Reshaping a minibinder against a MarR family regulator

The surface that the binder covered lay on a MarR family winged helix-turn-helix transcriptional regulator from Sciscionella. It was mostly helical and had two main parts: a patch of nonpolar and charged side chains from two short helices and the loop between them, and one face of the C-terminal helix. The structures and binding effects described here were predicted by computer and were not measured in a laboratory.

Target sequence: MKQDDARQRSRGEHGNLGYLMRLAQQSLHGALTEKLDPFGLSVPQYGALSVFDVTPELSSAELARFAAVKPQSMNTIVHQLLERDLLERGPAPNHGKIVLLRLSKRGRKLLDRATAAVRIVEQQALQGLSEPERQLILTWLARTITVLD

Starting 76-residue minibinder: MSKKERKLFRKVLKRAIKLFKKEGDKEGVKAAKKLLKKSGKPKKELKKEVVNLINQKIKSGRALFILLKIYNFFFR

Folding the sequences together gives this model.
């Protein structure tokens, strides 16, 4: 009985894990979209702004790599964020033709508020889990990223 | 790792240490300092160290998140 169930699942045309992860990502994306809407931010825009927590200045190409977004898509995002004065151009590097981006003061304030809203969504997704269970989920997700590369 | 990439890697780690200290995240500080101390090593060795840190059971989700951003930018 149990072996028959395992054989049926292993013979499936698509894995249950992949399907569940896709649905979970889709649901998370929808919840984040709703929670970010009052700030006028899309999920990718929030993602781009959040990179500046780990570095004060980046080129558009570097920002795209940190955010795991295609350079062409990041160019559009950067343009939109510059238009809103959420990003600003820094001085060029001493040797550089490359324009560095940084958060404006307005961008920093908005990012802090938006991050608080994002945390509410994340806490909702983790609701009811013990601390070890939360740690296991986060560790497993991180491991799947490195293992599957 | 190019000279520019290594300089950025060190800069990101120094900022991460400041953030972890501000948050009282001793595991994050230890992890970032370990990587900073090894920052002169070849890229393959640094990748292995970052992966090892990610695969450890770090309790801080913030530290894990920052390590994943570092992995994604420098080693993916």
């Amino acid at each position: 009985m149990k072996q028959d169930d395992a054989r049926q699942r292993s013979r499936g045309e698509h894995g249950n894990l992949g399907y569940l992860m896709r649905l979970a990502q889709q649901s998370l994306h929808g919840a984040l979209t709703e929670k970010l809407d009052p700030f006028g931010l899309s999920v990718p825009q929030y993602g781009a702004l959040s990179v500046f927590d780990v570095t004060p200045e980046l080129s558009s190409a570097e920002l795209a790599r940190f955010a795991a977004v295609k350079p062409q898509s990041m160019n559009t995002i950067v343009h939109q964020l510059l238009e809103r004065d959420l990003l600003e151009r820094g001085p060029a590097p001493n040797h550089g033709k490359i324009v560095l981006l940084r958060l404006s003061k307005r961008g920093r304030k908005l990012l802090d508020r938006a991050t608080a809203a994002v945390r509410i969504v994340e806490q909702q997704a983790l609701q009811g889990l013990s601390e070890p269970e939360r740690q296991l989920i986060l560790t497993w997700l991180a491991r799947t990223i490195t293992v599957l590369d | 790792m190019s000279k520019k990439e290594r300089k950025l890697f060190r800069k990101v780690l120094k900022r991460a240490i400041k953030l972890f200290k501000k948050e009282g995240d001793k595991e994050g500080v230890k992890a970032a300092k370990k990587l900073l101390k090894k920052s002169g090593k070849p890229k393959k060795e640094l990748k292995k160290e970052v992966v090892n840190l990610i695969n450890q059971k770090i309790k801080s989700g913030r530290a894990l998140f920052i390590l994943l951003k570092i992995y994604n930018f420098f080693f993916r």

Initially, the binder's first and fourth helices covered target V54, T55, P56 and F66, while its third and fourth helices followed the C-terminal helix from target L138 to D149. Each new design was made from the current lead, the best design so far, and compared with it. Every change below is to a binder residue.

The first design combined V51T, K57M and L68I. Binder V51 had rested on target T146, K57 had grazed target Q135, and L68 had lain against target A142 and I145. The predicted effect was neutral. I68 kept both contacts and M57 reached target T139, while T51 drew away from target T146, so small gains and losses may have cancelled.

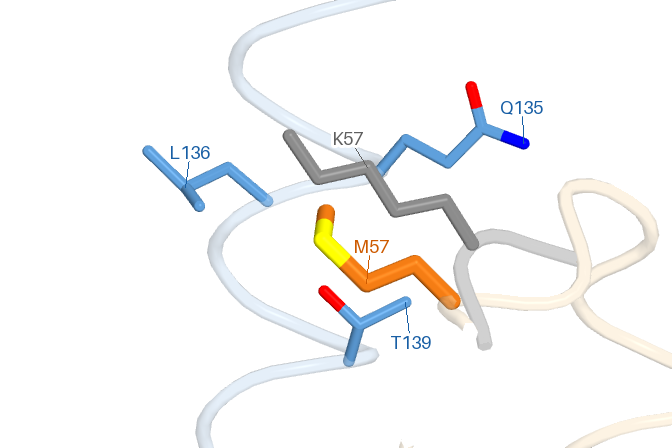
K57M beside target Q135, L136 and T139, with the old side chain in gray, the new one in orange and target residues in blue. Throughout, dashed lines are the polar contacts of just the one model drawn; the text goes by what most predictions agree on, which may be fewer bonds.

E5D shortened an acidic side chain that had only brushed target R65. This had no appreciable predicted effect. D5 formed a salt bridge with that arginine, but the bridge from binder R62 to target D53 disappeared, perhaps offsetting it.

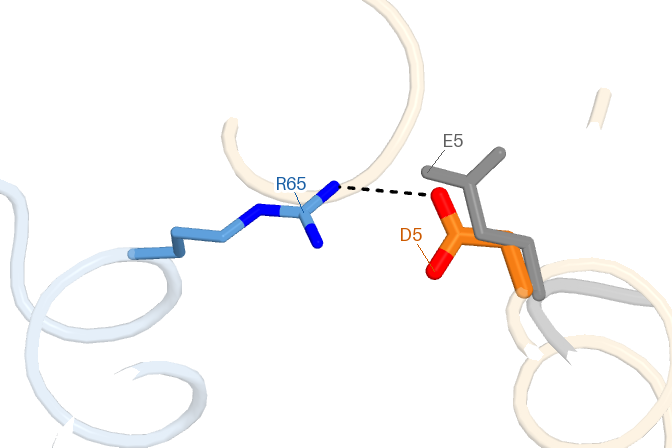
E5D beside target R65.

The next design paired E5D with F73R. Binder F73 had sat against target E62, R65 and F66, with a backbone hydrogen bond to R65. Again the predicted effect was neutral. R73 still lay along target R65 and F66 and bridged to target E62, but both new residues were near like charges, which plausibly used up any benefit.

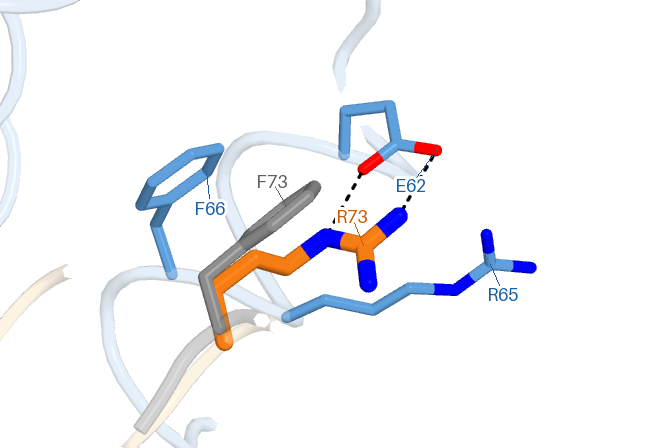
F73R among target E62, R65 and F66.

Y71N replaced a tyrosine that contacted target T146 and D149 and hydrogen-bonded to the latter. The predicted effect was negative. N71 hardly reached either residue. Asparagine can form hydrogen bonds too, but it probably lacked the length and broad ring needed here.

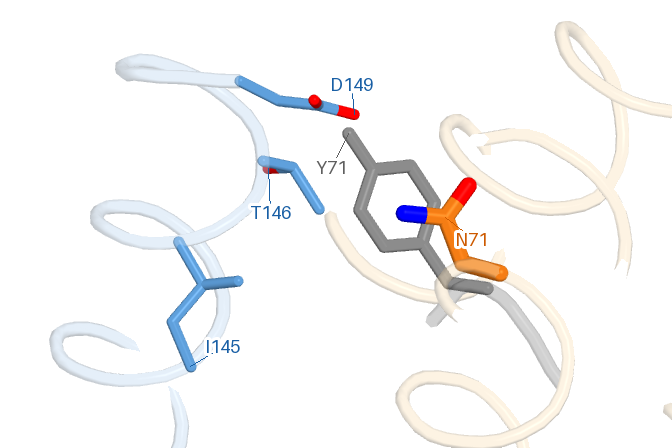
Y71N near target I145, T146 and D149.

K59Y and F73Y came together, altering a lysine at the fringe of target E131 and Q135 and the ring beside target F66. Their predicted effect was negligible. Y73 reproduced the phenylalanine's contacts, and a backbone hydrogen bond to target Q135 simply moved from binder position 58 to 59.

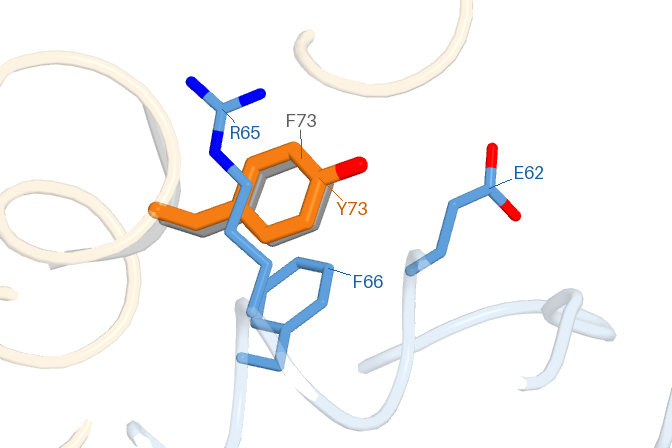
F73Y alongside target E62, R65 and F66.

L19F enlarged a residue with no consistent contact to the target. The predicted effect proved neutral. The ring reached target D53 and V54, but the binder lost its salt bridge to D53 and a contact with target T146, apparently an even trade.

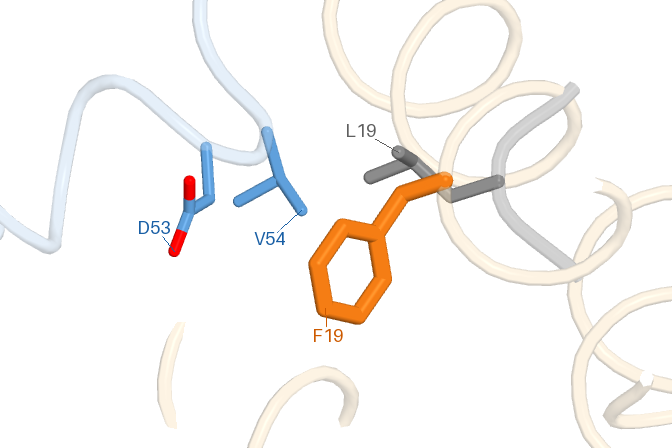
L19F next to target D53 and V54.

R15Y exchanged an arginine lying across target V54, T55 and P56 for an aromatic residue. It made little predicted difference. Y15 covered the same residues, suggesting that the side chain's bulk mattered more than its charge.

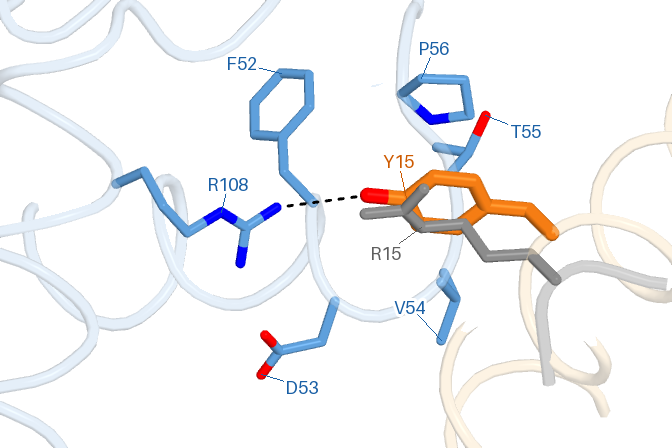
R15Y at target V54, T55, P56 and their neighbours.

F73Y was then tried with F65K. Binder F65 had no regular target partner, while F73 lay against target E62, R65 and F66. The predicted effect was positive, and both changes entered the current lead. Y73 kept the old contacts and K65 found none, so the altered side chains offered no direct explanation. Elsewhere, binder N55 met target R143 and binder K69 hydrogen-bonded to the backbone of target S50, so the interface may have settled differently.

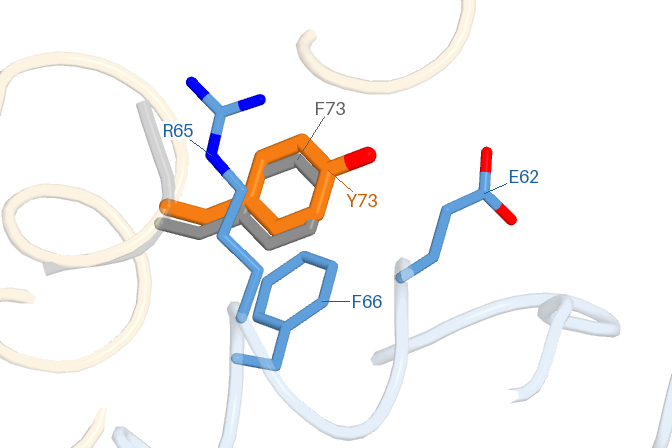
F73Y with target E62, R65 and F66.

I54N and R76M altered two residues facing the target's C-terminal helix. Binder I54 had rested on target A142 and T146, and R76 had formed a salt bridge with target D149. The predicted effect was strongly negative. Both replacements made only glancing contact. Losing either the nonpolar fit or the charge pair could have been costly, and this design did not separate them.

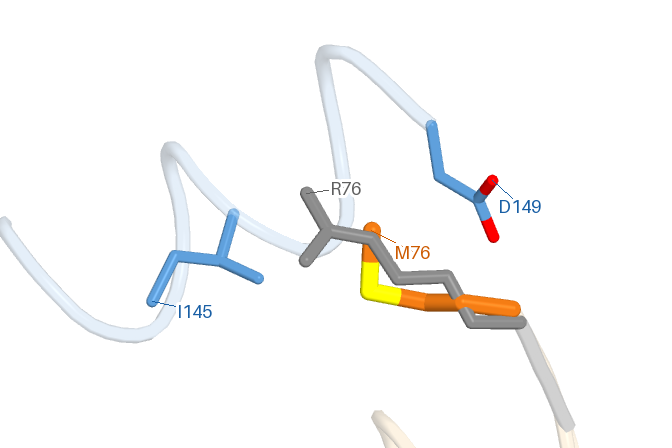
R76M near target I145 and D149.

V12F put a large ring in place of a valine that touched target T55. On its own, it had a strongly negative predicted effect. F12 added contacts with target V54 and F66, but binder L8 and K11 left target P56, and binder R15 lost a hydrogen bond to the backbone of target T55. The ring probably wedged its neighbours away.

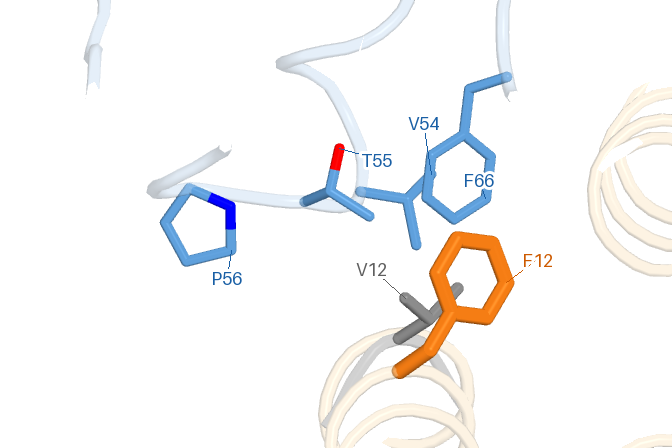
V12F among target V54, T55, P56 and F66.

Y73E placed an acid where the tyrosine met target E62, R65 and F66. Here the predicted effect was sharply negative. E73 bridged to target R65 but sat near the like charge of target E62, and binder E5 lost its own bridge to R65. Repulsion and the missing ring likely outweighed the new pairing.

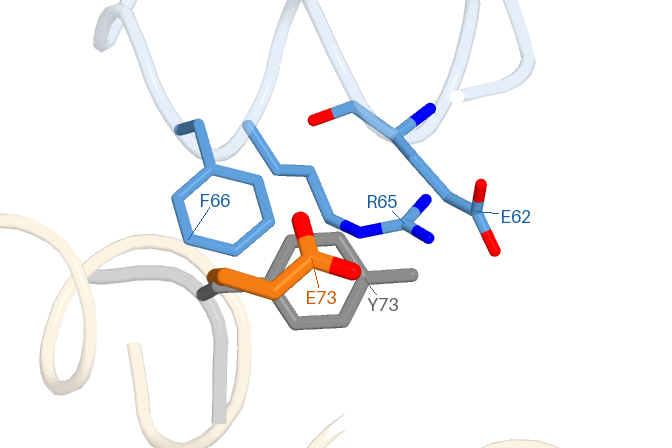
Y73E facing target E62, R65 and F66.

E5K and L19M followed. In the current lead, binder E5 paired with target R65, and L19 skimmed target D53 and V54. The predicted effect of the pair was negative. M19 settled against target V54, but K5 turned an attraction to target R65 into a repulsion, the likelier cause, although neither change was tested alone.

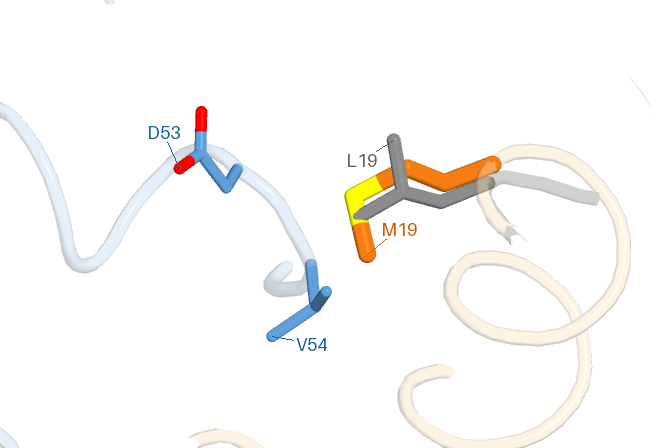
L19M beside target D53 and V54.

Another design combined K57L, at a lysine just within reach of target Q135 and T139, with Y73F, at the ring on target E62, R65 and F66. The predicted effect came out negative. Contacts at both positions were essentially unchanged and did not explain why.

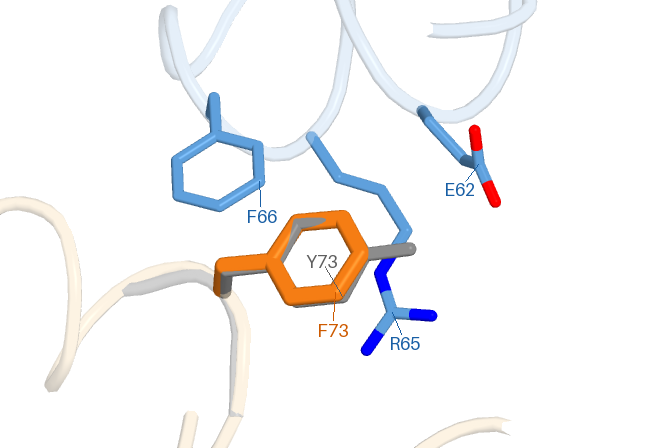
Y73F against target E62, R65 and F66.

Q56N shortened a loop residue that grazed target T139. With a positive predicted effect, it was carried into the current lead. N56 had no lasting target contact, but binder N55 gained a hydrogen bond to target T146 and binder V12 reached target F66. The benefit was probably indirect, perhaps through the shape of the loop.

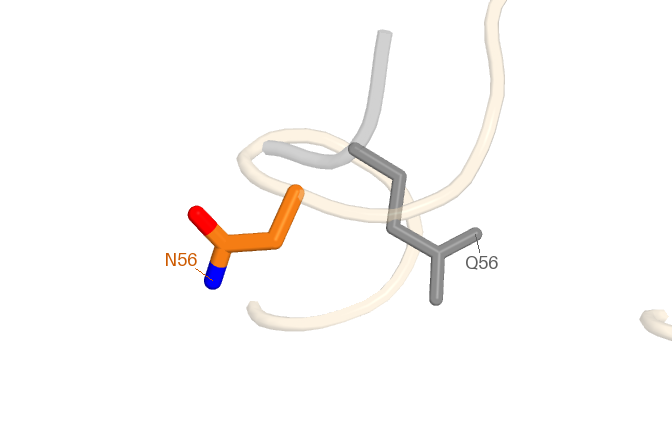
Q56N, with no target residue close enough to be drawn.

L68Q introduced a polar group where leucine lay against target A142 and I145. The predicted effect was negative. Q68 kept only the I145 contact, and binder L64 also left target A142. Since isoleucine had been tolerated in an earlier combination, the site seemed to prefer a nonpolar side chain.

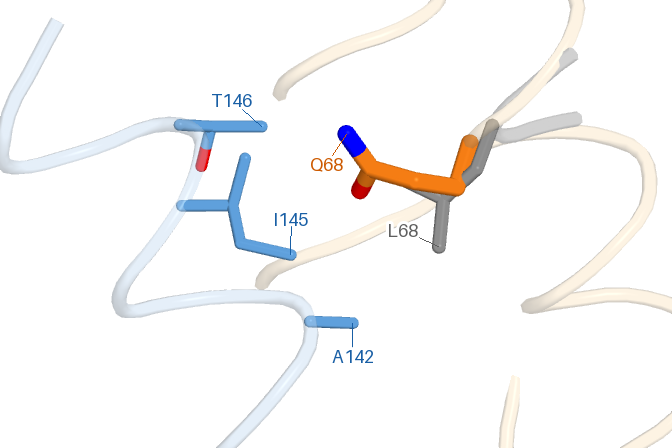
L68Q by target A142, I145 and T146.

V12A and L19D were made together. Binder V12 now touched target T55 and F66, while L19 lay at the edge of target D53 and V54. A large negative effect was predicted. A12 lost both contacts, binder L8 left target P56 and F66, and D19 brought an acid near target D53. Either change could have contributed, but alongside V12F the result suggested that position 12 needed a medium-sized residue.

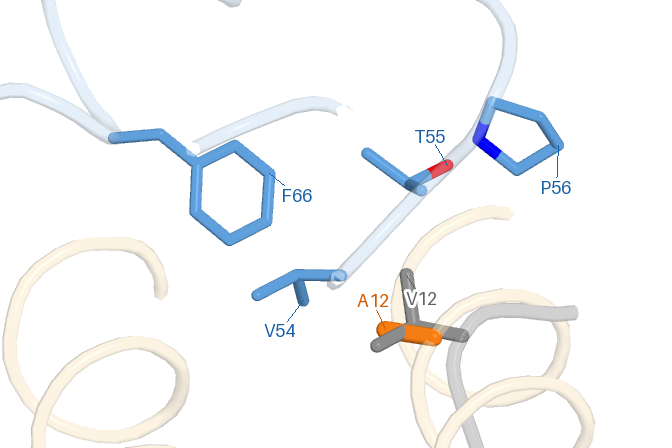
V12A near target V54, T55, P56 and F66.

A16D added a charge at an alanine in faint contact with target V54. Its predicted effect was strongly negative. D16 scarcely touched the valine either, yet binder L8 lost target P56 and F66, and binder V12 lost F66. A carboxylate beside this nonpolar patch probably unseated the first helix.

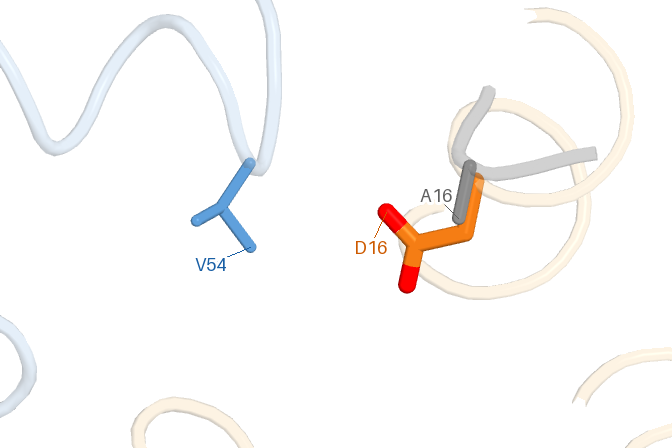
A16D next to target V54.

I54L and K59S altered the isoleucine on target A142 and T146 and the lysine now resting on target Q135. The predicted effect was positive, and the current lead took both changes. L54 retained target A142, S59 stayed against target Q135, and binder K65 gained a salt bridge to target E122. That bridge may have helped, but neither change could be credited separately.

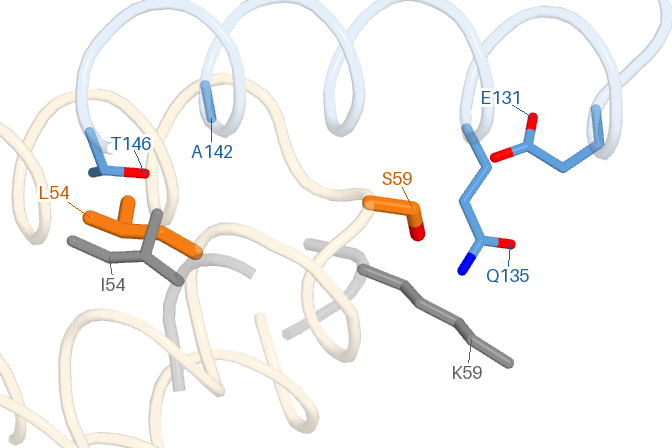
I54L and K59S with target E131, Q135, A142 and T146.

I58N, I66V and K69N made up the next design. Binder I58 had brushed target T139, I66 had leaned on target V54, and K69 had touched target V51 and hydrogen-bonded to target S50. Together they had a positive predicted effect and were kept. V66 held its contact, while both asparagines made only light ones. Binder K65 left target E122 for the backbone of target S50, and binder S59 gained a backbone hydrogen bond to target Q135. The smaller side chains may have made room for these bonds.

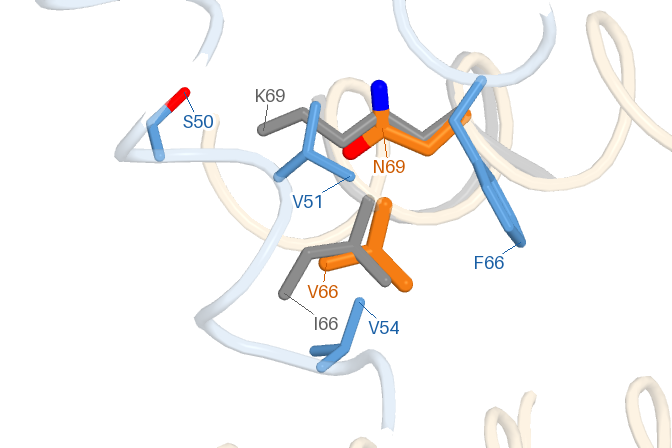
K69N and I66V near target S50, V51, V54 and F66.

This design was the best overall, carrying I54L, Q56N, I58N, K59S, F65K, I66V, K69N and F73Y. Its predicted binding was far better than that of the start, and its interface was modelled with confidence.

Final sequence: MSKKERKLFRKVLKRAIKLFKKEGDKEGVKAAKKLLKKSGKPKKELKKEVVNLLNNKNSSGRALKVLLNIYNYFFR

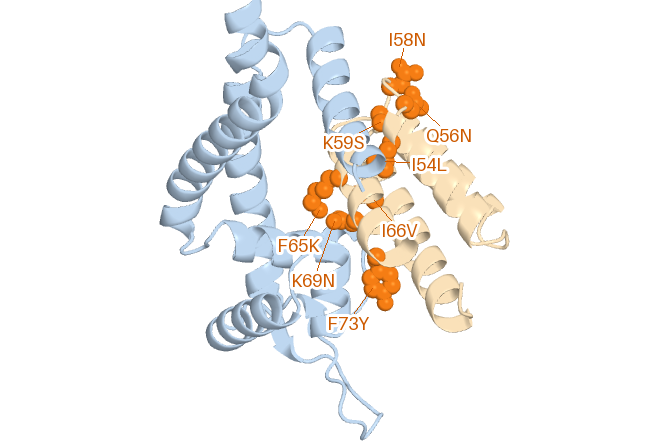
The final complex, with the target in pale blue, the binder in pale orange and side chains that differ from the start as orange spheres.

For this target, the predictions favor a close fit over target V54, T55, P56 and F66. Binder L8, V12, R15, A16 and V66 supplied it, with a medium nonpolar residue preferred at 12, a large one at 15 and a small uncharged one at 16. Beside them, an aromatic ring at binder position 73 and an acid at 5 suited target F66 and R65, and binder K65 hydrogen-bonded to target S50. Along the C-terminal helix, the predictions favor aliphatic side chains at binder positions 54, 64 and 68, facing target A142, L138 and I145, with binder Y71 and R76 holding target D149. Short polar residues at binder positions 56, 58, 59 and 69 accompanied the predicted gains, mostly in combinations.

The predictions argue against a bulky ring at binder position 12, acids at 16 or 73, a short side chain at 71 and a polar one at 68. With less certainty, because the changes came in pairs, they also disfavor alanine at 12, a positive charge at 5, an acid at 19, a polar residue at 54 and loss of the charge at 76.